Biochemist: The target is a PUA-like domain-containing protein from Bacillota, possibly just one domain of it: MIHELKTWSEYFHKLKTEEKTFEVRKNDRNFKVGDLLLLREYNPNTGYTNEVCWRKITYILDDPNFVKDGFVILGIKNAEVFF

The starting binder is a nanobody, numbered sequentially along its chain: QVQLVESGGGPVEAGGSLRLSCAASGRTFDSYHYAWFRQAPGKEREFLSVLFTRVNFASIADSVKGRFTMSRDPAKITVYLQMNGLKPEDTAVYYCAARDPTSSIFSISAEGFDDWGQGTQVTVSS

A model of the two together, with the target as the first chain:
């Protein structure tokens, strides 16, 4: 499954440099380990910047003791070489 | 680099449909990502869609989502832009573009594409 996700500029920059290796998202897309993410940079003032990066979900943390109900934390890795 | 030839443009009435074709030559279909852009008179080129060929996934600009779809025919090394519910503001020159998927991959703006077709005119009458 491929998920196209809007990503605020601040977080996108850290994801692109791989300083940030996870995503916190509403659990509304039926995310699975092995799914691909197309992360699209979005600036709330000017809209999409047309900067993108590809990531693969390697881990999903949804334990309610550690993650707010209705959310998941996605562990991710670089997938650019495959696109 | 790849040679790109657009076709299928022309006059169309508002509410009508049109399918643009972009034939690529010289390489295999999976050698490139393909995109559609358009440019109205006096405006900058506007991103419409990109096909990430190796995963067969198309990203469509919000402004045309629901009306435009991108598709492919790998045997003919061709991508298509199906345009439905056309409006006068869709009048523009439509361009096909291609980029090497193994190059710098963080931009799908016009500057991120190396090869361009000549463009095909779409004119939507009211």
């Amino acid at each position: 499954m491929i998920h196209e996700l809007k990503t605020w500029s601040e977080y996108f920059h850290k994801l692109k440099t791989e300083e940030k290796t996870f995503e916190v998202r509403k659990n509304d897309r039926n995310f699975k380990v092995g799914d691909l993410l197309l992360l699209r940079e979005y600036n709330p003032n000017t809209g999409y910047t047309n900067e993108v990066c590809w990531r693969k979900i390697t881990y999903i943390l949804d334990d309610p003791n550690f993650v707010k109900d209705g959310f998941v934390i996605l562990g991710i890795k670089n997938a650019e070489v495959f696109f | 680099q790849v040679q790109l030839v657009e076709s299928g443009g022309g006059p169309v009435e508002a509410g009508g449909s049109l399918r643009l074709s972009c034939a690529a030559s010289g390489r295999t279909f999976d050698s490139y990502h393909y995109a559609w852009f358009r440019q109205a008179p006096g405006k900058e080129r506007e991103f419409l869609s990109v096909l990430f060929t190796r995963v067969n996934f198309a990203s469509i600009a919000d402004s045309v989502k629901g009306r435009f779809t991108m598709s492919r025919d790998p045997a003919k090394i061709t991508v298509y832009l199906q345009m439905n519910g056309l409006k006068p503001e869709d009048t523009a020159v439509y361009y096909c573009a291609a980029r090497d998927p193994t190059s710098s991959i963080f931009s799908i703006s016009a500057e991120g594409f190396d090869d361009w077709g000549q463009g095909t005119q779409v004119t939507v009458s009211s």

Where does it sit?

Structural biologist: Its CDR2 loop covers target strand residues I2, E4, L38 and W54, while CDR3 pairs with the target backbone at N50 and V52. All structures and binding outcomes here are computed, not measured.

Biochemist: In the model, does P101→I in CDR3 tighten or loosen the complex?

Structural biologist: It tightens the modelled complex and is kept. Proline only grazes target F83, whereas isoleucine rests against both F82 and F83, probably burying more hydrophobic surface.

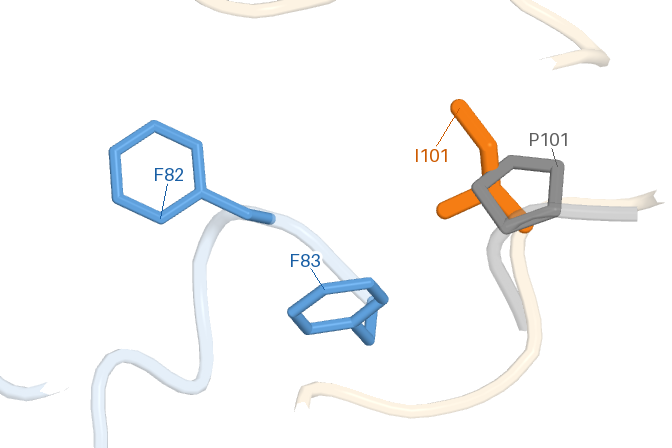
P101→I, with the old side chain gray, the new one orange, and target F82 and F83 blue. Only one of the repeated predictions is pictured each time, with dashes for its possible hydrogen bonds; the text goes by what most predictions agree on, which may be fewer bonds.

Biochemist: How does F106→Q in CDR3 look for binding?

Structural biologist: Predicted binding is about unchanged, so F106 stays. Glutamine keeps the backbone hydrogen bond with target V52 and trades packing there for a hydrogen bond to target K16, while neighbouring binder residues lose contacts.

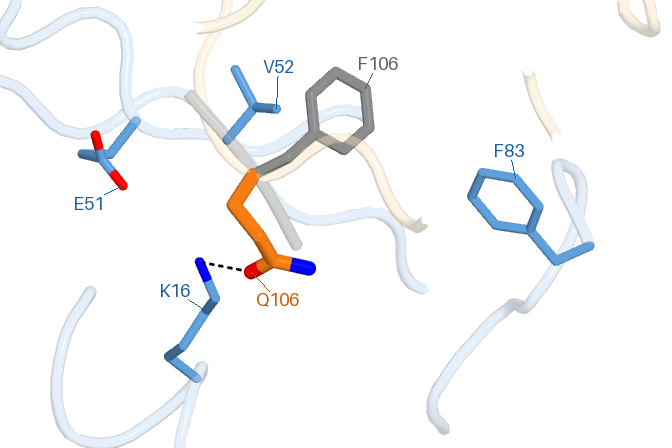
F106→Q beside target K16, E51 and V52.

Biochemist: Is S107→Y/I108→R in CDR3 a downgrade from the best design so far?

Structural biologist: Yes, a large predicted downgrade, with no reliable placement of the nanobody. Binder I108 had nestled against target N50 and V52. Charge there or bulk at 107 may fit poorly.

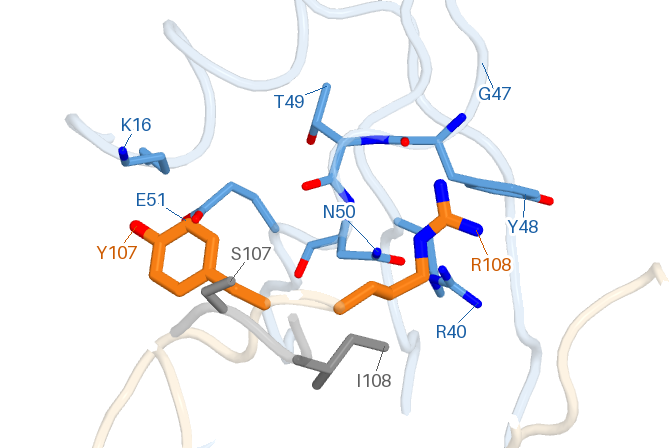
S107→Y/I108→R laid onto the earlier pose, near target R40, N50 and E51.

Biochemist: Is the F57→Y/I108→L variant a stronger or weaker binder?

Structural biologist: Stronger in the prediction, and both substitutions carry forward. In CDR2, tyrosine preserves the ring's contacts with target I2 and L38 and adds a hydrogen bond to E4. Leucine repeats isoleucine's contacts. The new bond may help, but neither substitution is assessed alone.

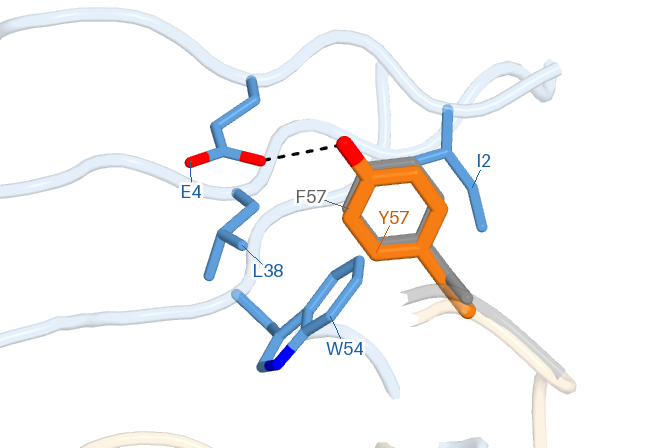
F57→Y among target I2, E4, L38 and W54.

Biochemist: Does binding get worse or better with S103→G in CDR3?

Structural biologist: Better, the model predicts, so glycine is kept. Serine only brushes target F82 and F83, while glycine forms a backbone hydrogen bond with F82, perhaps because it lets the loop bend more freely.

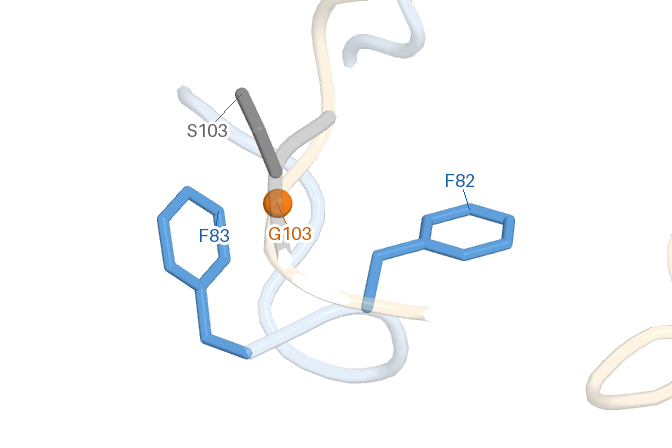
S103→G beside target F82 and F83.

Biochemist: Does S104→P/F106→V tighten or loosen the complex?

Structural biologist: It loosens the modelled complex. Binder S104 pairs with the backbone of target W54, hydrogen-bonds to R55 and touches F83; proline holds no steady contact. Valine retains the backbone bond to target V52.

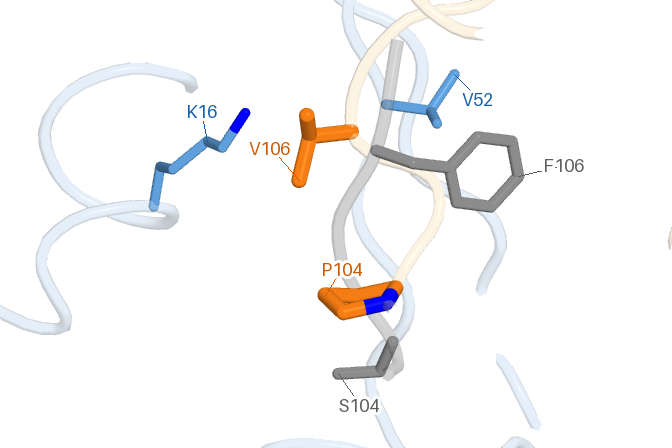
S104→P/F106→V near target K16 and V52, with the old binder laid onto the new pose.

Biochemist: How does S104→P look alone?

Structural biologist: Poor; predicted binding deteriorates. Proline touches target F82 but loses the bonds to W54 and R55, plausibly because it has neither a backbone NH nor a hydroxyl.

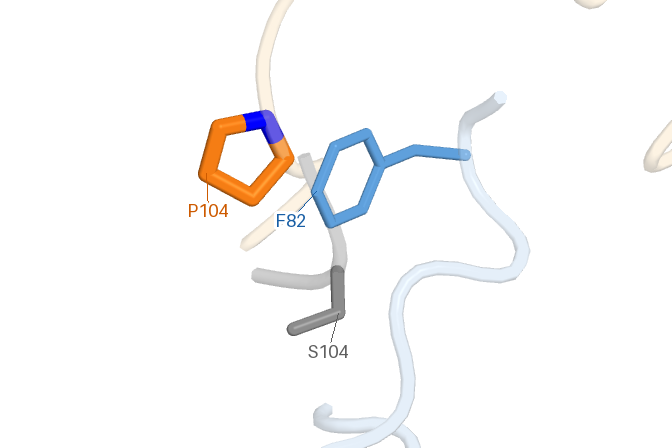
S104→P near target F82, with the old binder laid onto the new pose.

Biochemist: Should I105→F in CDR3 count as a downgrade?

Structural biologist: Yes, a predicted downgrade. Isoleucine leans on target K16, and phenylalanine reaches F12 and C53 as well, so the contacts don't explain the loss.

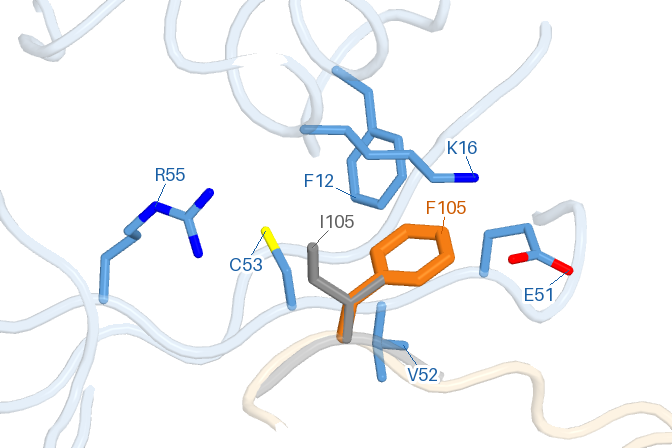
I105→F near target F12, K16 and C53.

Biochemist: Is I105→F/F106→V stronger or weaker than the best design so far?

Structural biologist: Stronger, as computed, and both are kept. Binder F105 now lies against target F12, K16 and E51, while V106 maintains the backbone bond to target V52. Since F105 alone fares worse, its effect appears to depend on its neighbour; the smaller, strand-favoring valine may let the ring settle differently.

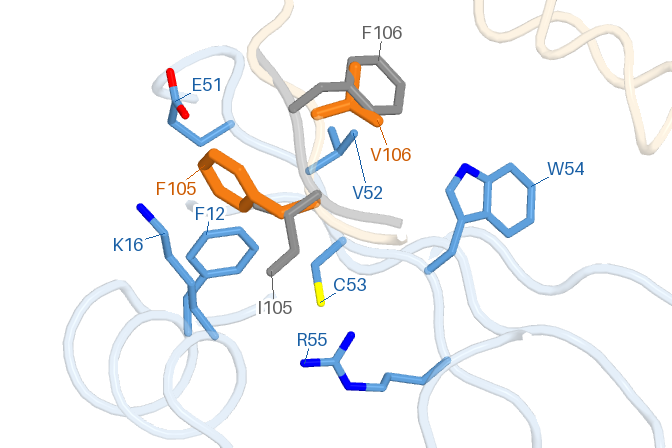
I105→F/F106→V near target F12, K16, E51 and V52.

Biochemist: Does binding get worse or better with F52→I/S107→N?

Structural biologist: Far worse, by prediction, and no dependable binding arrangement emerges. Binder F52 in CDR2 had covered target L38 and W54, and binder S107 had hydrogen-bonded to target E51. Disturbing either could contribute.

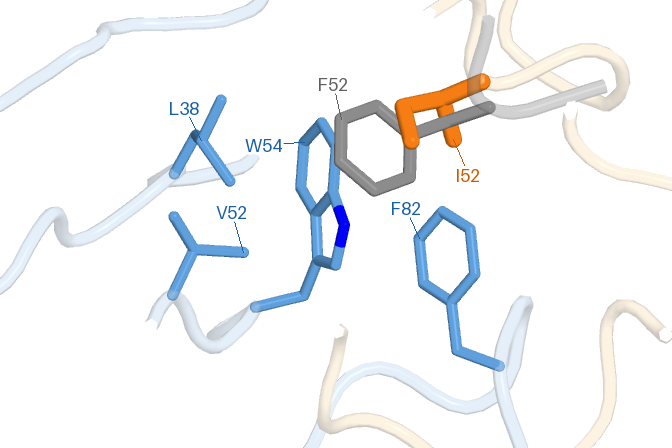
F52→I, from the paired variant, near target L38 and W54.

Biochemist: Does S59→D/S104→T tighten or loosen the complex?

Structural biologist: It greatly loosens the modelled complex. In CDR2, aspartate gains a salt bridge with target R40, but puts negative charge beside target E4, serine's former hydrogen-bond partner. Threonine keeps the backbone bond to target W54 and adds contacts. Repulsion is a plausible cause, though threonine may share the blame.

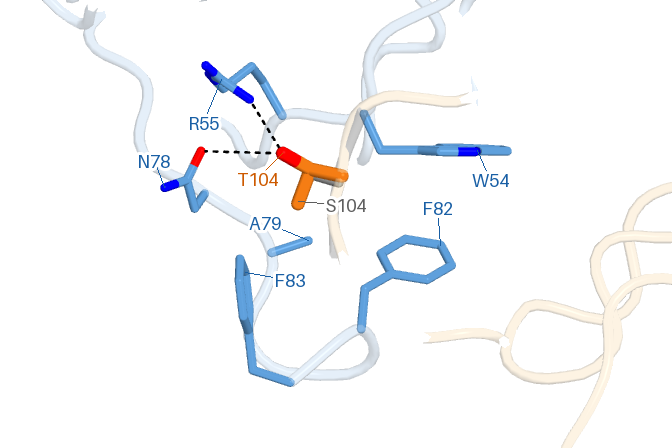
S104→T among target W54, R55, N78 and F83.

Biochemist: How does S59→N/F105→N look for binding?

Structural biologist: Poor, with weaker binding expected. Binder N59 still bonds to target E4. At 105, asparagine hydrogen-bonds to target R55 and the K16 backbone but gives up F12 and E51, suggesting that polar bonds may not repay the ring's packing.

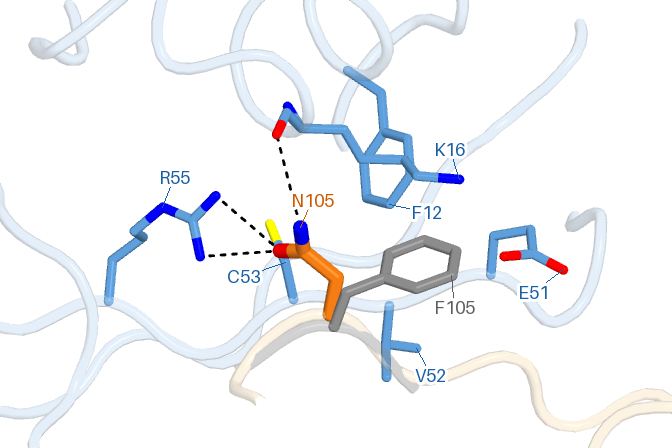
F105→N near target F12, K16 and R55.

Biochemist: Is F52→I by itself a downgrade?

Structural biologist: Yes, a large one in the model. Isoleucine still meets target W54 but loses L38, the nanobody shifts, and binder R54 lets go of target V81. The broad ring seems to hold CDR2 in position.

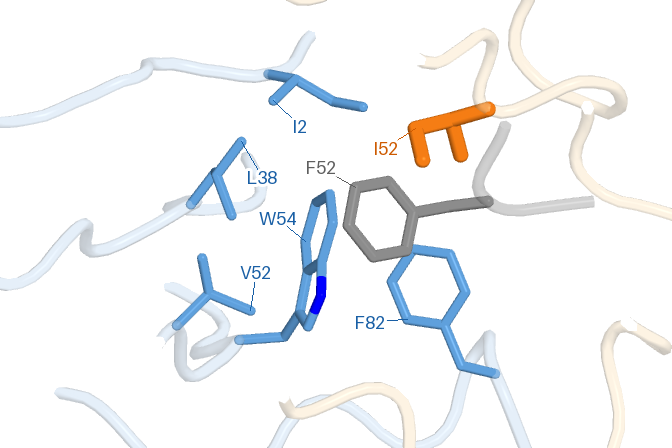
F52→I near target I2, L38 and W54.

Biochemist: Is the R54→V variant, in CDR2, stronger or weaker?

Structural biologist: Much weaker, as predicted. Arginine hydrogen-bonds to the target backbone at V81 and F83. Valine's short, nonpolar side chain cannot do that and merely contacts target F82.

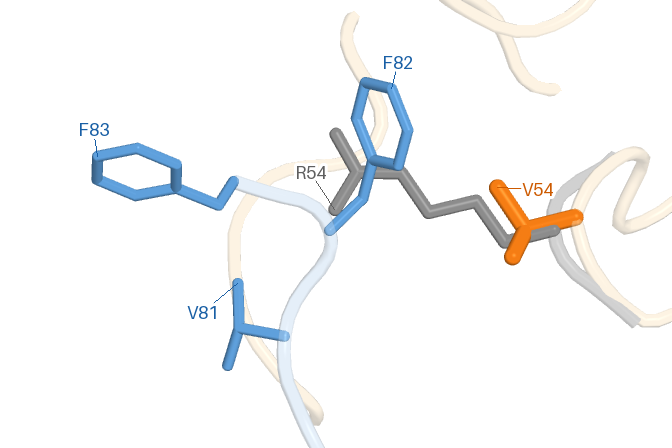
R54→V beside target V81, F82 and F83.

Biochemist: Does binding get worse or better with F52→N/I101→T?

Structural biologist: Much worse, the model suggests, and the nanobody moves. Asparagine loses target L38 and scarcely reaches W54, while threonine loses target F82. Both smaller, polar residues probably suit these hydrophobic surfaces poorly.

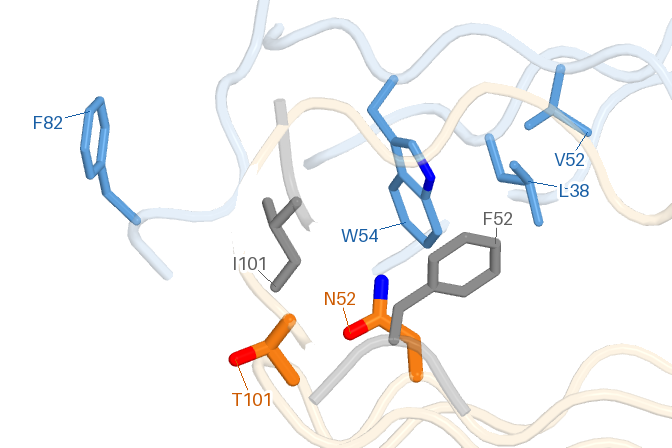
F52→N/I101→T near target L38, W54 and F82.

Biochemist: Does Y57→Q tighten or loosen the complex?

Structural biologist: It sharply loosens the predicted complex, leaving its geometry uncertain. Glutamine can hydrogen-bond, but presumably cannot replace a ring spanning target I2, L38 and W54.

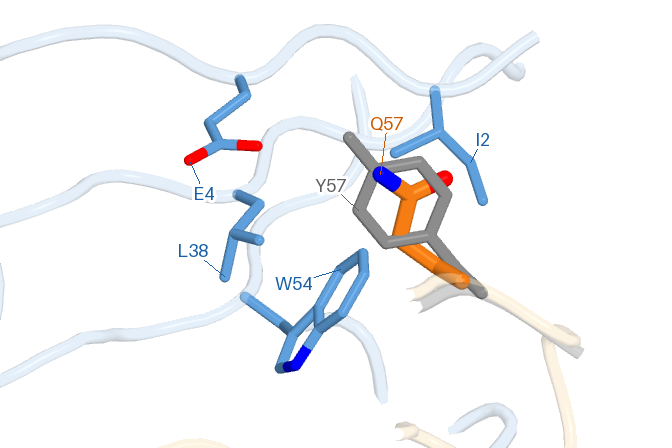
Y57→Q near target I2, E4, L38 and W54.

Biochemist: How does S59→W/F105→L look?

Structural biologist: Very poor; computed binding falls steeply. Tryptophan retains a hydrogen bond to target E4 and adds packing against L38 and R40. Leucine keeps target F12 and K16, exchanging E51 for C53. These contacts don't account for the drop.

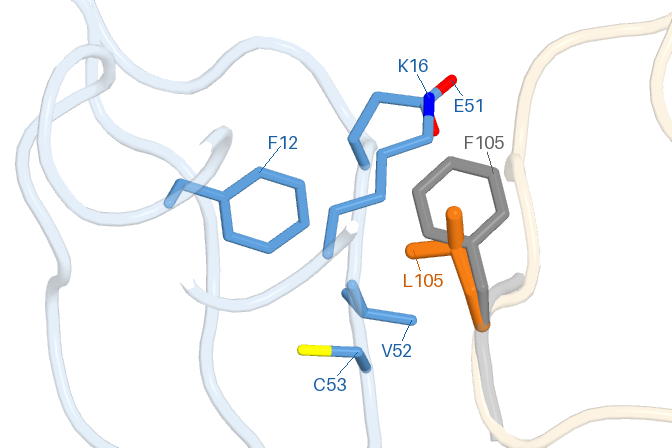
F105→L near target F12, K16 and C53.

Biochemist: Is R54→F/S107→A a downgrade?

Structural biologist: Yes, a severe predicted downgrade, without a trustworthy pose. Neither new side chain can supply the former hydrogen bonds, from arginine to target V81 and F83 and from serine to target E51, which may explain it.

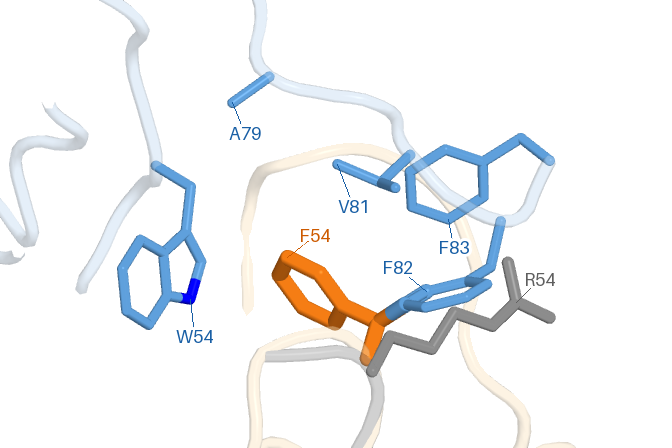
R54→F near target V81, F82 and F83.

Biochemist: Which design is best overall?

Structural biologist: The one carrying F57→Y/P101→I/S103→G/I105→F/F106→V/I108→L, predicted to bind far better than the start, with a confidently modelled interface: QVQLVESGGGPVEAGGSLRLSCAASGRTFDSYHYAWFRQAPGKEREFLSVLFTRVNYASIADSVKGRFTMSRDPAKITVYLQMNGLKPEDTAVYYCAARDITGSFVSLSAEGFDDWGQGTQVTVSS

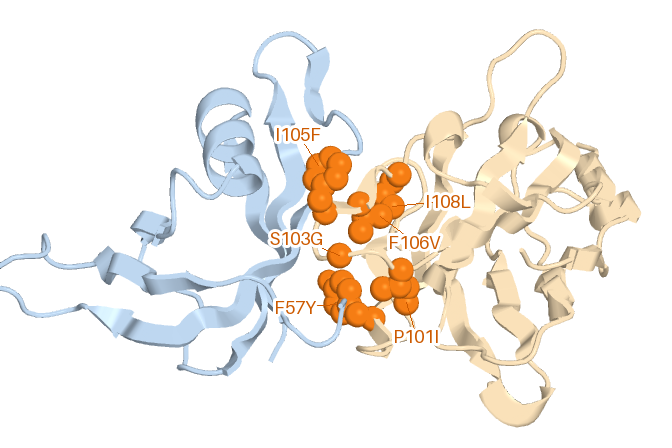
The final complex, with the target pale blue, the binder pale orange and the changed side chains as orange spheres.

Biochemist: What does this target want from a binder?

Structural biologist: In CDR2, the predictions favor aromatic rings at 52 and 57 over target L38 and W54, arginine at 54 reaching the target's C-terminal backbone, and tyrosine 57 and a small serine at 59 bonding to target E4.

In CDR3, they favor backbone pairing from 103, 104, 106 and 108 to target F82, W54, V52 and N50, respectively. The preferred residues are hydrophobic at 101 and 108, glycine at 103, serine at 104 and 107, and phenylalanine at 105 when valine follows it.

They disfavor removing the binder's rings at 52 and 57 or its arginine at 54, and placing proline at 104. Less certainly, because these come from paired substitutions, they also disfavor negative charge or bulk at 59, bulk at 107 and positive charge at 108.